Mutating a nanobody against an Fe2OG dioxygenase domain

The target was an Fe2OG dioxygenase domain-containing protein from Actinomycetes: MNAYEPPHIPGLELPGPTFAVPAPPPVPAPEAAVATDGTPGPGGLDWRALAAELDREGVALTPPLLSPEHCAALRDLFDDPAAFRSTVTMARHRFGEGLYRYFSYPLPALVQELREQLYPPLAQIANDWARRLGQPPFAPSLDGMLAQCSAAGQLRPTPLVLRYEQGGYNCLHQDVYGDLTFPLQVAVMLDRPDEDFTGGESVFVEQRPRAQSRPVVKRPVQGQGMIFTVNHRPVRSARGWSRVALRHGVSAVHSGQRHVLGVIFHDAR

The starting binder was a nanobody (VHH): EVQLVESGGGLVQAGESLRLSCAASGSISSLSTMGWYRQPPGKQREGVAAIYSSGSIQYAESVKGRFAISKANAKNTVYLQMNSLRPEDTAVYYCKVYDLIKLYWGQGTQVTVSS

Co-folded model of the target and the binder:
């Protein structure tokens, strides 16, 4: 990601094309869930297993969150400038070779639904991590988290689509979007590895205190989600908990195009 | 194919009200985002209000407390009630709809507020 600019901001004005977030109406919690009829989605995820995988690896794969049709539609949307507030060319900032585009508010309905459904269980995981590291908790709802972002001057949406073409890659990095950062992100693969593109593995490098780096490599299939640590996660130590830093990137794409939907749960400055 | 038709624009005096509507022809899924943008004369298009399937609503700060967005799901129609109108609210108002992911636009309706 862009080190001196969040992936969207080369001096863009704030609070540009943003909306104020009103208090939500009283919504029955059970009615907020989307009915599952065999279509992929975040409903029915095994959050115990995902949390355990995150604790072990810093990265967890979900079953498909998006159907092939939804993946194709998000790819097609990449080329519609009306959906996005910002385009970042990685080469211009020497972070790699590729493009990423941040959505403007309001978000596409499916992207907003993913953000809303994924946030509460991820907040439980993030708050367990915060407790282990002696850090303050995050709000339990997305609306609460975004209100905290707004109070901190972070008003711009962060969900995005990334595109790599042949020769594309992303250097190992950690994302910085402002003072308030949610520690987990979700990336959803939109293309089929070994069919739509080759190469382009998702690479995570973990550095434990006074130890050699540990790599983790993932190859999600189309529609599959990848939950990962943004900056640091807690690991067990002799005296309780310590922090490990995690950086992520994308290996070189050898052929085709690779698109990913990024779902980020805090707004940017 | 979805087509959006805005209506309800016109000429009014400052302090008066207008109600815009945007009817979607064709089939829209229950998971949709519906909203309004406006383009003031000689300025760039700006967001006004949006309503998500969850019931979450967003307003631009300049219209908060004066405008209200609502929808009638049975009619695939979104409304914008504009109260206490000011000359600076003069703009072409556009409907914008996401049906899941697919983005649709209206052609726009003119709102003119005279002092």
């Amino acid at each position: 990601m862009n080190a001196y600019e969040p992936p969207h901001i080369p001096g863009l004005e704030l609070p540009g094309p943003t909306f104020a977030v009103p208090a939500p109406p009283p919504v029955p919690a059970p009615e907020a869930a989307v009915a599952t009829d065999g279509t992929p989605g975040p409903g029915g995820l095994d959050w115990r297993a995902l949390a355990a995988e995150l604790d072990r690896e810093g990265v967890a794969l979900t079953p498909p969150l998006l159907s092939p049709e939804h993946c194709a539609a998000l790819r097609d949307l990449f080329d519609d400038p009306a959906a996005f507030r910002s385009t970042v060319t990685m080469a211009r900032h020497r972070f790699g070779e590729g493009l990423y585009r941040y959505f403007s508010y309001p978000l596409p309905a499916l992207v907003q639904e993913l953000r809303e459904q994924l946030y509460p269980p991820l907040a439980q995981i993030a708050n367990d991590w915060a407790r282990r590291l002696g850090q303050p908790p995050f709000a339990p709802s997305l609306d609460g988290m975004l209100a905290q972002c707004s109070a901190a001057g972070q008003l711009r949406p962060t969900p995005l689509v990334l595109r790599y073409e042949q020769g594309g890659y992303n250097c190992l990095h950690q994302d910085v979007y402002g003072d308030l950062t949610f520690p987990l992100q979700v990336a959803v693969m939109l293309d089929r590895p070994d069919e739509d593109f080759t190469g382009g593995e998702s690479v995570f490098v973990e550095q434990r205190p006074r130890a050699q780096s540990r790599p983790v490599v993932k190859r999600p299939v189309q529609g599959q989600g990848m939950i990962f640590t943004v900056n640091h996660r807690p690991v067990r130590s002799a005296r309780g908990w310590s922090r490990v830093a995690l950086r992520h990137g994308v290996s070189a794409v050898h052929s085709g195009q690779r698109h990913v939907l990024g779902v980020i749960f805090h707004d940017a400055r | 194919e979805v087509q959006l038709v805005e209506s309800g624009g016109g000429l009014v005096q400052a302090g008066e009200s207008l109600r815009l509507s945007c009817a979607a022809s064709g089939s829209i899924s229950s998971l949709s985002t519906m909203g309004w943008y406006r383009q003031p004369p000689g300025k760039q298009r700006e967001g006004v209000a949006a309503i998500y399937s969850s019931g979450s609503i967003q307003y631009a700060e300049s219209v908060k407390g004066r405008f209200a967005i609502s929808k009638a799901n049975a009619k695939n129609t979104v409304y914008l009630q504009m109260n206490s109108l000011r000359p600076e609210d003069t703009a072409v108002y556009y409907c914008k709809v996401y049906d899941l992911i697919k983005l649709y636009w209206g052609q726009g309706t003119q709102v003119t507020v005279s002092s």

The site combined a target loop, including Tyr105, Pro106 and Leu107, with helical residues such as His70, Ala82, Ala109, Leu110, Gln112, Glu113 and Glu116. Numbering is sequential along each chain rather than by an antibody scheme. All structures and binding effects here were computed, not measured. Each step mutated the best design so far, called the parent.

Step 1 was S56Y+L103G. In the binder's CDR2, Ser56 grazed target Glu116 and Asp143, while Leu103 in CDR3 lay against target Ala82 and Ala83. What followed was a predicted enhancement of binding, and the variant became the parent. Tyr56 rested against Asp143, and Gly103 made no lasting contact. The ring may have added useful surface, or losing the leucine may have let CDR3 settle.

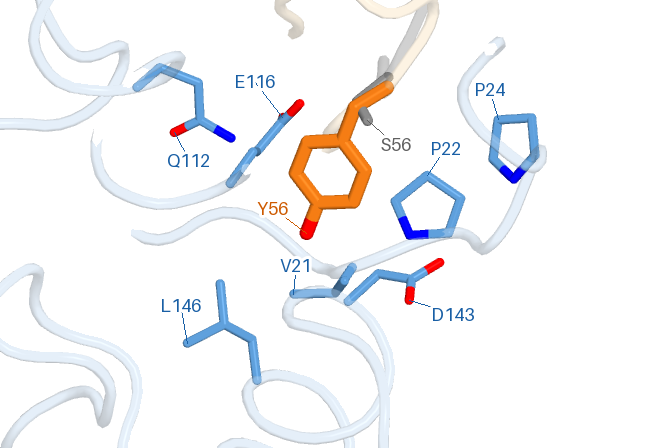
S56Y near target Gln112, Glu116 and Asp143, with the old side chain gray, the new one orange and target residues blue. Here and below, any dashes link polar atoms that lie close in one sampled model; only those that persist from model to model count as bonds in the text.

Step 2 was L31I+T33Y+L100I. In CDR1, Leu31 touched target Ala109, Leu110 and Glu113, and Thr33 touched Pro106 and hydrogen-bonded to the backbone of Leu107 and Ala109. Leu100 in CDR3 met His70 and formed backbone hydrogen bonds with Ala109 and Leu110. These mutations were expected to weaken the complex greatly. No reliable binding arrangement emerged, though tyrosine was plausibly too large for a position so near the target backbone.

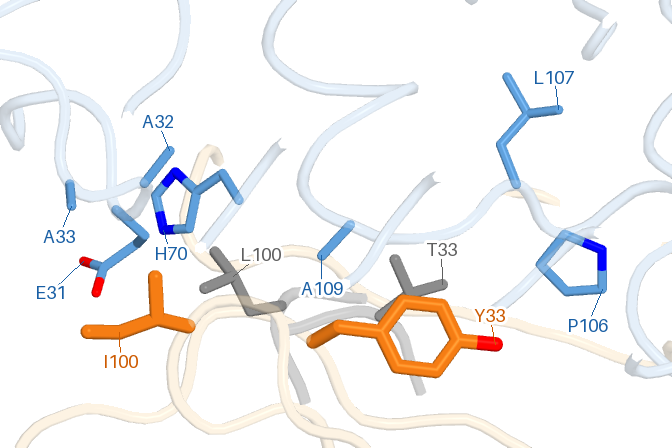
L100I and T33Y with target His70, Pro106, Leu107 and Ala109.

Step 3 was G55Y+I57W+Y59V, at CDR2 positions with no lasting target contacts. The mutations were predicted to render the binder far less potent than the parent. The model could not place it with certainty, and the contacts do not explain why. Replacing a glycine and adding bulky rings may have distorted the loop.

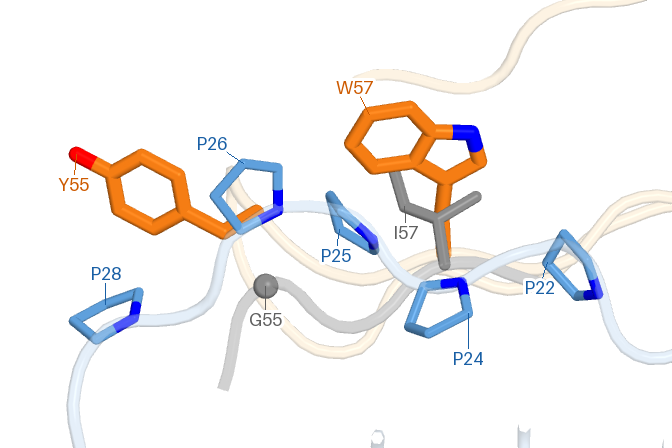
I57W and G55Y with target Pro22, Pro24, Pro25, Pro26 and Pro28.

Step 4 was T33S+Y56S+K102R. Binder Thr33 sat against the stretch from target Pro106 to Ala109, Tyr56 leaned on Asp143, and Lys102 in CDR3 had no steady partner. The variant behaved as an improved binder in the model and became the parent. The pose shifted. Ser33 kept the hydrogen bond to the Leu107 backbone and the contact with Ala109, and the restored Ser56 hydrogen-bonded to Glu116 and Asp143. Arg102 stayed free, while binder Glu61 reached target Leu155. A hydroxyl plausibly suited these carboxylates in the new pose, and the tyrosine from step 1 was evidently dispensable.

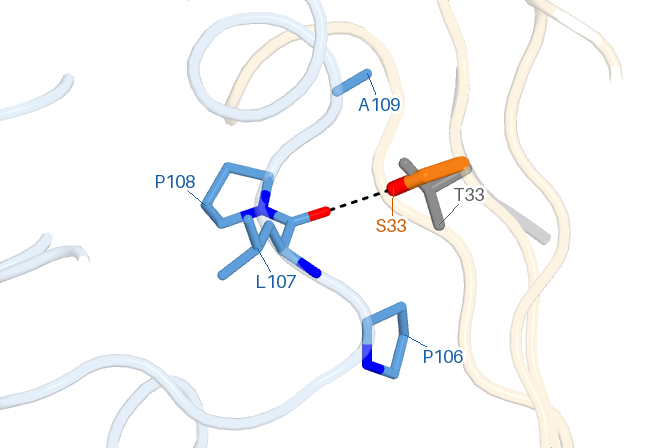
T33S beside target Pro106, Leu107, Pro108 and Ala109.

Step 5 was S33L+A50V+S54K. Binder Ser33 bonded to the target's Leu107 backbone, while in CDR2 Ala50 touched Pro106 and Ser54 hydrogen-bonded to Glu116. With these mutations, predicted binding was much poorer, and no dependable pose was found. Each enlarged a small side chain facing the target, so crowding was a likely cause, even though lysine offered a charge complementary to Glu116.

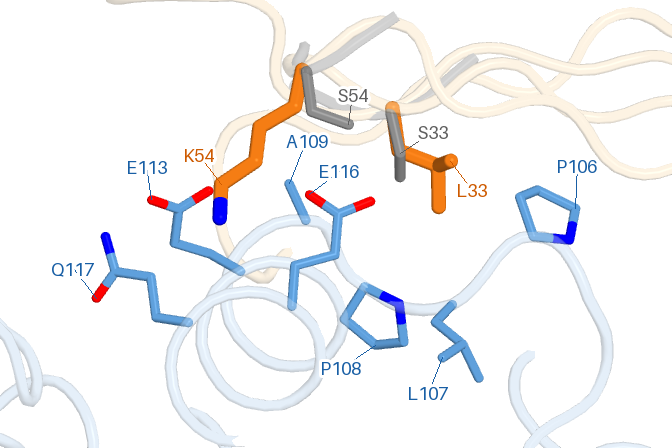
S33L and S54K, laid onto the parent's pose, near target Pro106, Leu107, Ala109 and Glu116.

Step 6 was L31F+M34I+R102K. Binder Leu31 lay against target Ala109, Leu110 and Glu113, whereas Met34 in CDR1 and Arg102 had no regular contacts. What followed was a large impairment of computed binding. The pose shifted, and none of the new residues engaged the target. Ser33 lost its hold on Leu107 and Ala109, and binder Tyr52 no longer packed against Leu107. The larger ring, or altered packing beneath CDR1, may have displaced these neighbours.

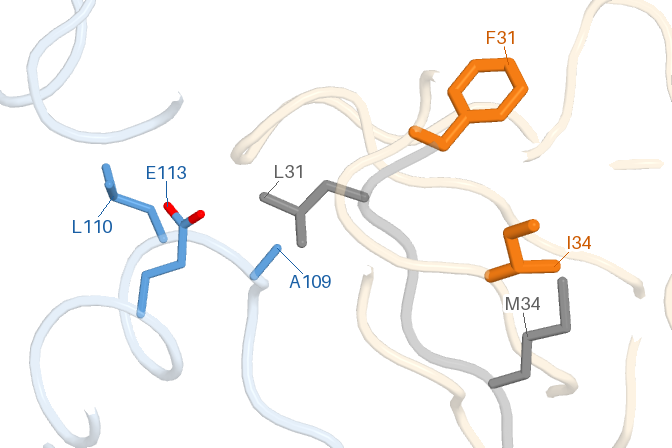
L31F and M34I with target Ala109, Leu110 and Glu113.

Step 7 was Y98S+D99N, both in CDR3. Tyr98 rested on target Leu107 and Pro108, and Asp99 had no stable contact. The pair was expected to strengthen the complex, and the variant became the parent. Ser98 and Asn99 only brushed Ala109, but the pose shifted. Binder Gln44 gained contact with target Pro81, Tyr52 with Ala109 and Gln58 with Pro106, while Leu31 left Ala109, Leu110 and Glu113. Binder Leu100 now lay against those residues, as well as Thr39 and Pro40. Removing the ring may have allowed this reseating, and removing a negative charge may have helped on an acidic surface.

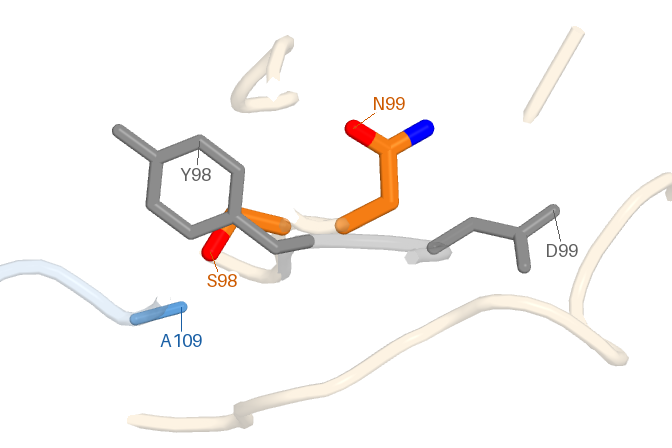
Y98S and D99N beside target Ala109, with the old binder laid onto the new pose.

Step 8 was S54A+S56G. Both binder serines hydrogen-bonded to target Glu116. The mutations were predicted to leave the binder far less potent. The pose moved, with Ala54 touching target Pro64 and Gly56 touching nothing consistently. Neither new residue had a hydroxyl to offer a carboxylate, which suggested that the serines had helped locate CDR2.

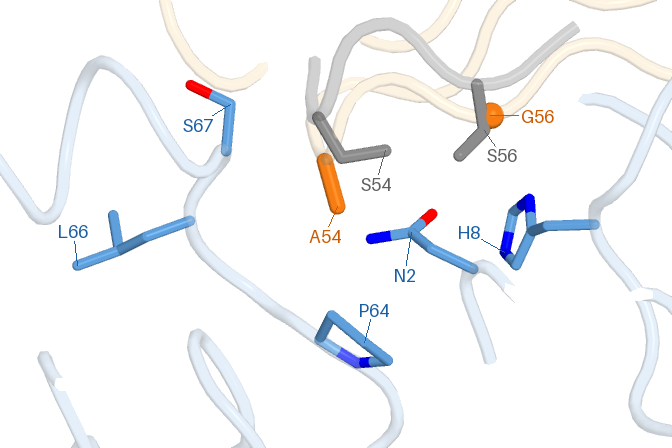
S54A and S56G near target Pro64, Leu66 and Ser67, with the old binder laid onto the new pose.

Step 9 was Y52G+S54Q. In CDR2, Tyr52 hydrogen-bonded to the target's Leu107 backbone and lay against Ala109 and Gln112, and Ser54 bonded to Glu116. The variant behaved as a severely compromised binder in the model, with no trustworthy pose. Glycine gave up both ring and hydroxyl, and glutamine, although able to donate hydrogen bonds, may have been too long for the serine's place.

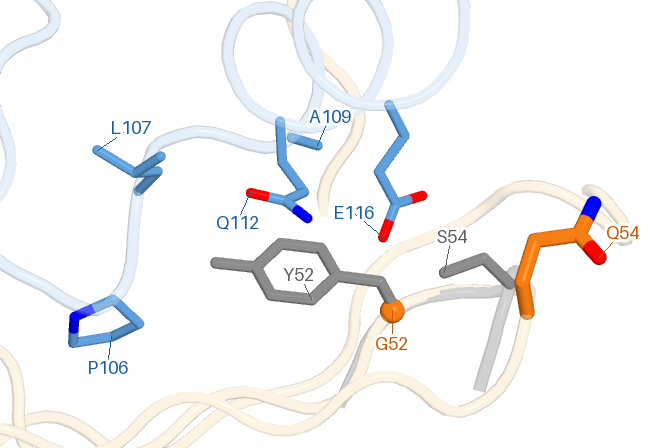
Y52G and S54Q, laid onto the parent's pose, with target Leu107, Ala109, Gln112 and Glu116.

Step 10 was S32R+Y52G+L100A. Ser32 in CDR1 skimmed target Ala109, Tyr52 held Leu107, Ala109 and Gln112, and Leu100 lay among Thr39, Pro40, Ala109, Leu110 and Glu113. With these mutations, binding was predicted to be much poorer. Arg32 formed a salt bridge with Glu113, but Gly52 lost contact and Ala100 reached only His70 and Leu110. Binder Tyr37 and Gln58 gained some packing, although Gln58 lost its hydrogen bond to Gln112 and Gln44 left Pro81. The salt bridge apparently could not repay the loss of two large side chains.

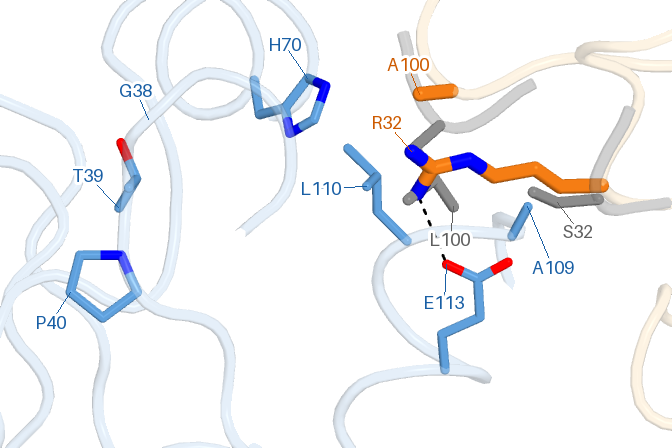
L100A and S32R with target Thr39, Pro40, His70, Leu110 and Glu113.

Step 11 was S98Y+N99T, changing the binder residues that lightly touched target Ala109. What followed was a large predicted impairment. Tyr98 returned to Leu107 and Pro108, Thr99 found no steady partner, and the binder took a different pose. This fitted the idea that the ring obstructed the parent's seating, though threonine may have shared the responsibility.

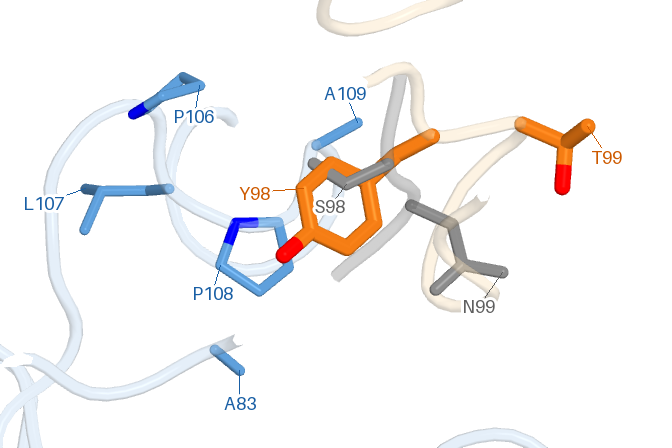
S98Y and N99T near target Leu107, Pro108 and Ala109, with the old binder laid onto the new pose.

Step 12 was S56T+Y59L+N99G. Binder Ser56 bonded to target Glu116, while Tyr59 just reached Tyr105 and Asn99 just reached Ala109. The mutations were expected to weaken the complex sharply. In a different pose, Thr56 merely grazed Asp143, Leu59 was out of contact, and Gly99 formed a backbone hydrogen bond with Ala109. Keeping a hydroxyl at position 56 did not preserve the Glu116 bond, perhaps because threonine's methyl or a more flexible CDR3 altered the fit.

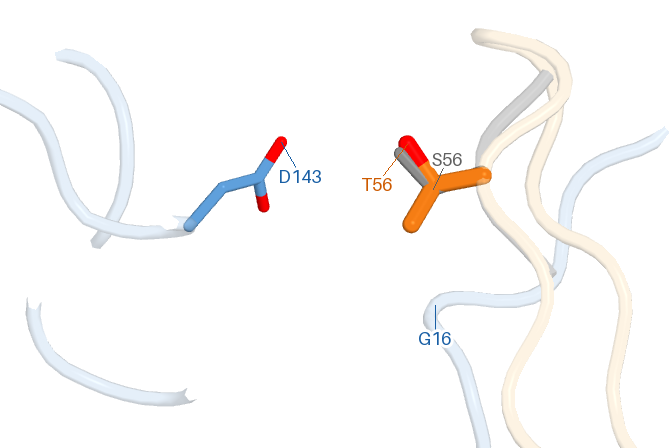
S56T with target Gly16 and Asp143, the old binder being laid onto the new pose.

Step 13 was Y52W+S54Y. Binder Tyr52 bonded to the target's Leu107 backbone, and Ser54 to Glu116. The pair was predicted to make the binder far less potent, and its placement was uncertain. Tryptophan remained aromatic but lacked the hydroxyl, and two enlarged side chains so close together may have crowded the site.

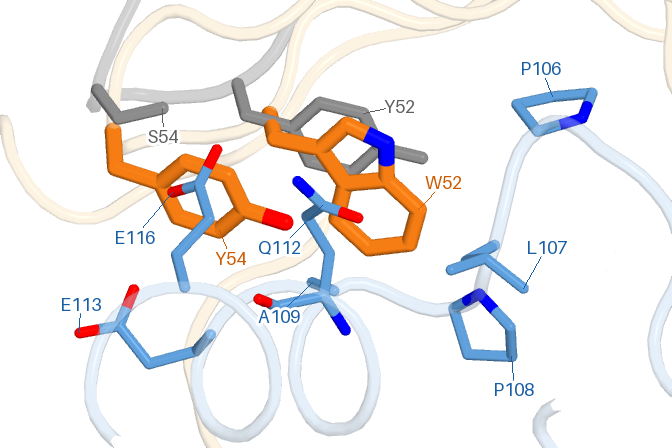
Y52W and S54Y, laid onto the parent's pose, with target Leu107, Gln112, Glu113 and Glu116.

Step 14 was Y52M+L100W. Binder Tyr52 and Leu100 both touched target Ala109, the former also meeting Leu107 and Gln112, the latter Thr39, Pro40, Leu110 and Glu113. The variant was modelled as a badly compromised binder without a credible pose. Methionine could not reproduce the tyrosine's hydrogen bond, and tryptophan may have overfilled the leucine's space.

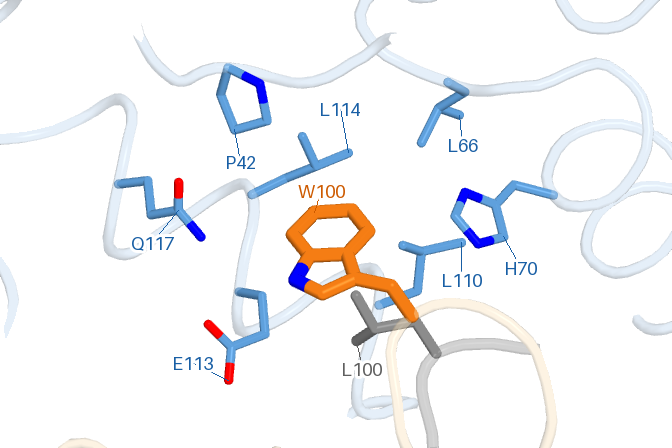
L100W with target Leu66, His70, Leu110, Glu113 and Leu114.

Step 15 was Y52L+L100N, again replacing the binder tyrosine at target Leu107 and the leucine between Pro40 and Leu110. Predicted binding was much poorer, and no convincing complex was obtained. Leucine offered no hydroxyl at position 52, and asparagine put a polar amide into largely nonpolar surroundings. Either could have been costly.

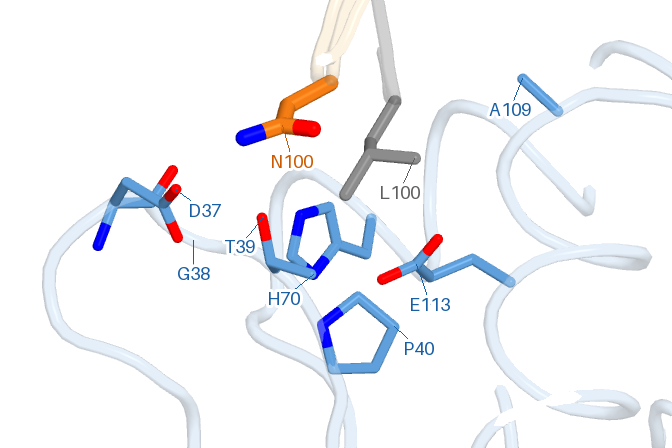
L100N, laid onto the parent's pose, with target Thr39, Pro40, Ala109 and Glu113.

Step 16 was Q58L+Y59W+N99F. Gln58 in CDR2 lay against target Tyr105 and Pro106 and hydrogen-bonded to Gln112 and the Leu107 backbone. Tyr59 and Asn99 only brushed Tyr105 and Ala109, respectively. What followed was a severe computed impairment, with the pose left unresolved. Losing the glutamine's hydrogen bonds was a plausible cause, although the bulkier rings could also have interfered.

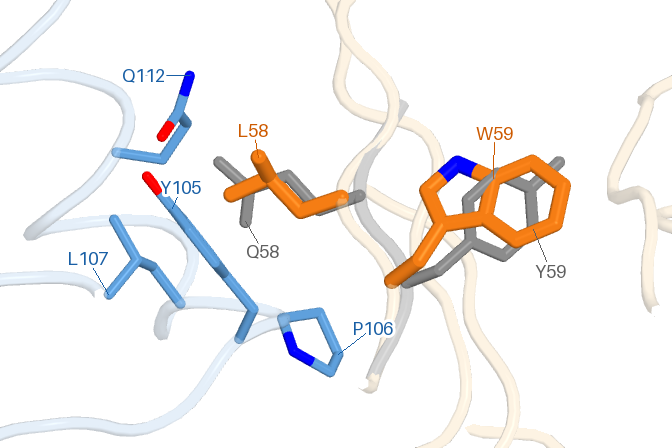
Q58L and Y59W, laid onto the parent's pose, with target Tyr105, Pro106, Leu107 and Gln112.

Step 17 was L100F+I101L. In CDR3, Leu100 occupied its place between target Pro40 and Leu110, and Ile101 touched Glu69 and His70. The mutations were expected to weaken the complex. The pose shifted, and Leu101 kept the isoleucine's partners, but Phe100 now met Ala73, Leu74, Pro108 and Leu110. The ring apparently found another nonpolar patch at the expense of Thr39, Pro40, Ala109 and Glu113.

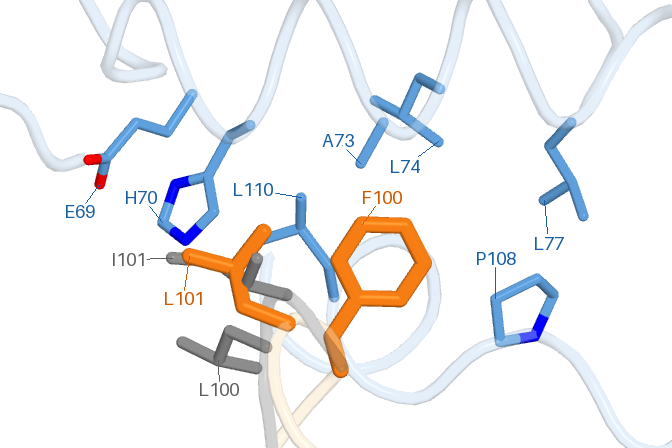
L100F and I101L with target Glu69, His70, Ala73, Leu74, Pro108 and Leu110.

The best design overall came from step 7 and carried T33S+Y98S+D99N+K102R+L103G relative to the start. It was predicted to bind far better than the starting nanobody, with a confidently modelled interface. Its sequence was: EVQLVESGGGLVQAGESLRLSCAASGSISSLSSMGWYRQPPGKQREGVAAIYSSGSIQYAESVKGRFAISKANAKNTVYLQMNSLRPEDTAVYYCKVSNLIRGYWGQGTQVTVSS

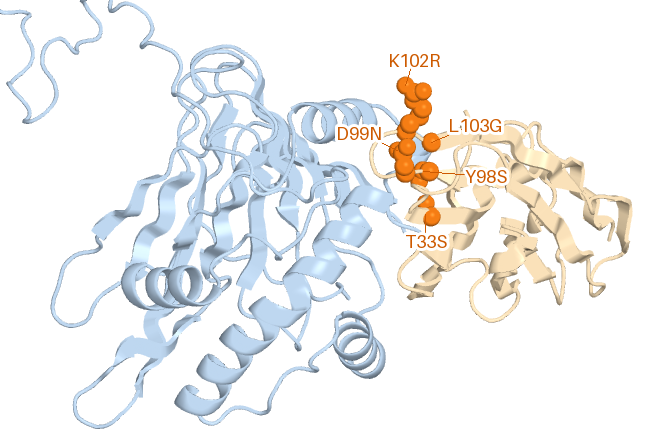
The final complex, with the target pale blue, the binder pale orange and side chains differing from the start as orange spheres.

The predictions favored a binder whose CDR2 supplied well-placed hydrogen bonds: Tyr52 and Gln58 to the target's Leu107 backbone, Gln58 to Gln112, and the small hydroxyls of Ser54 and Ser56 to Glu116. They favored a small Ala50 against Pro106 and mid-sized aliphatic residues in CDR3, with Leu100 between Pro40 and Leu110 and Ile101 against Glu69 and His70. Framework Tyr37 and Gln44 completed the interface at target Ala82 and Pro81. Serine at binder positions 33 and 98 and asparagine at 99 accompanied the preferred pose.

The predictions argued against replacing Tyr52, Ser54 or Gln58, changing the size or polarity of Leu100, and adding bulk at positions 33, 98 and 99. Because every step combined mutations, these preferences were inferences from groups of changes, with none established for a single residue.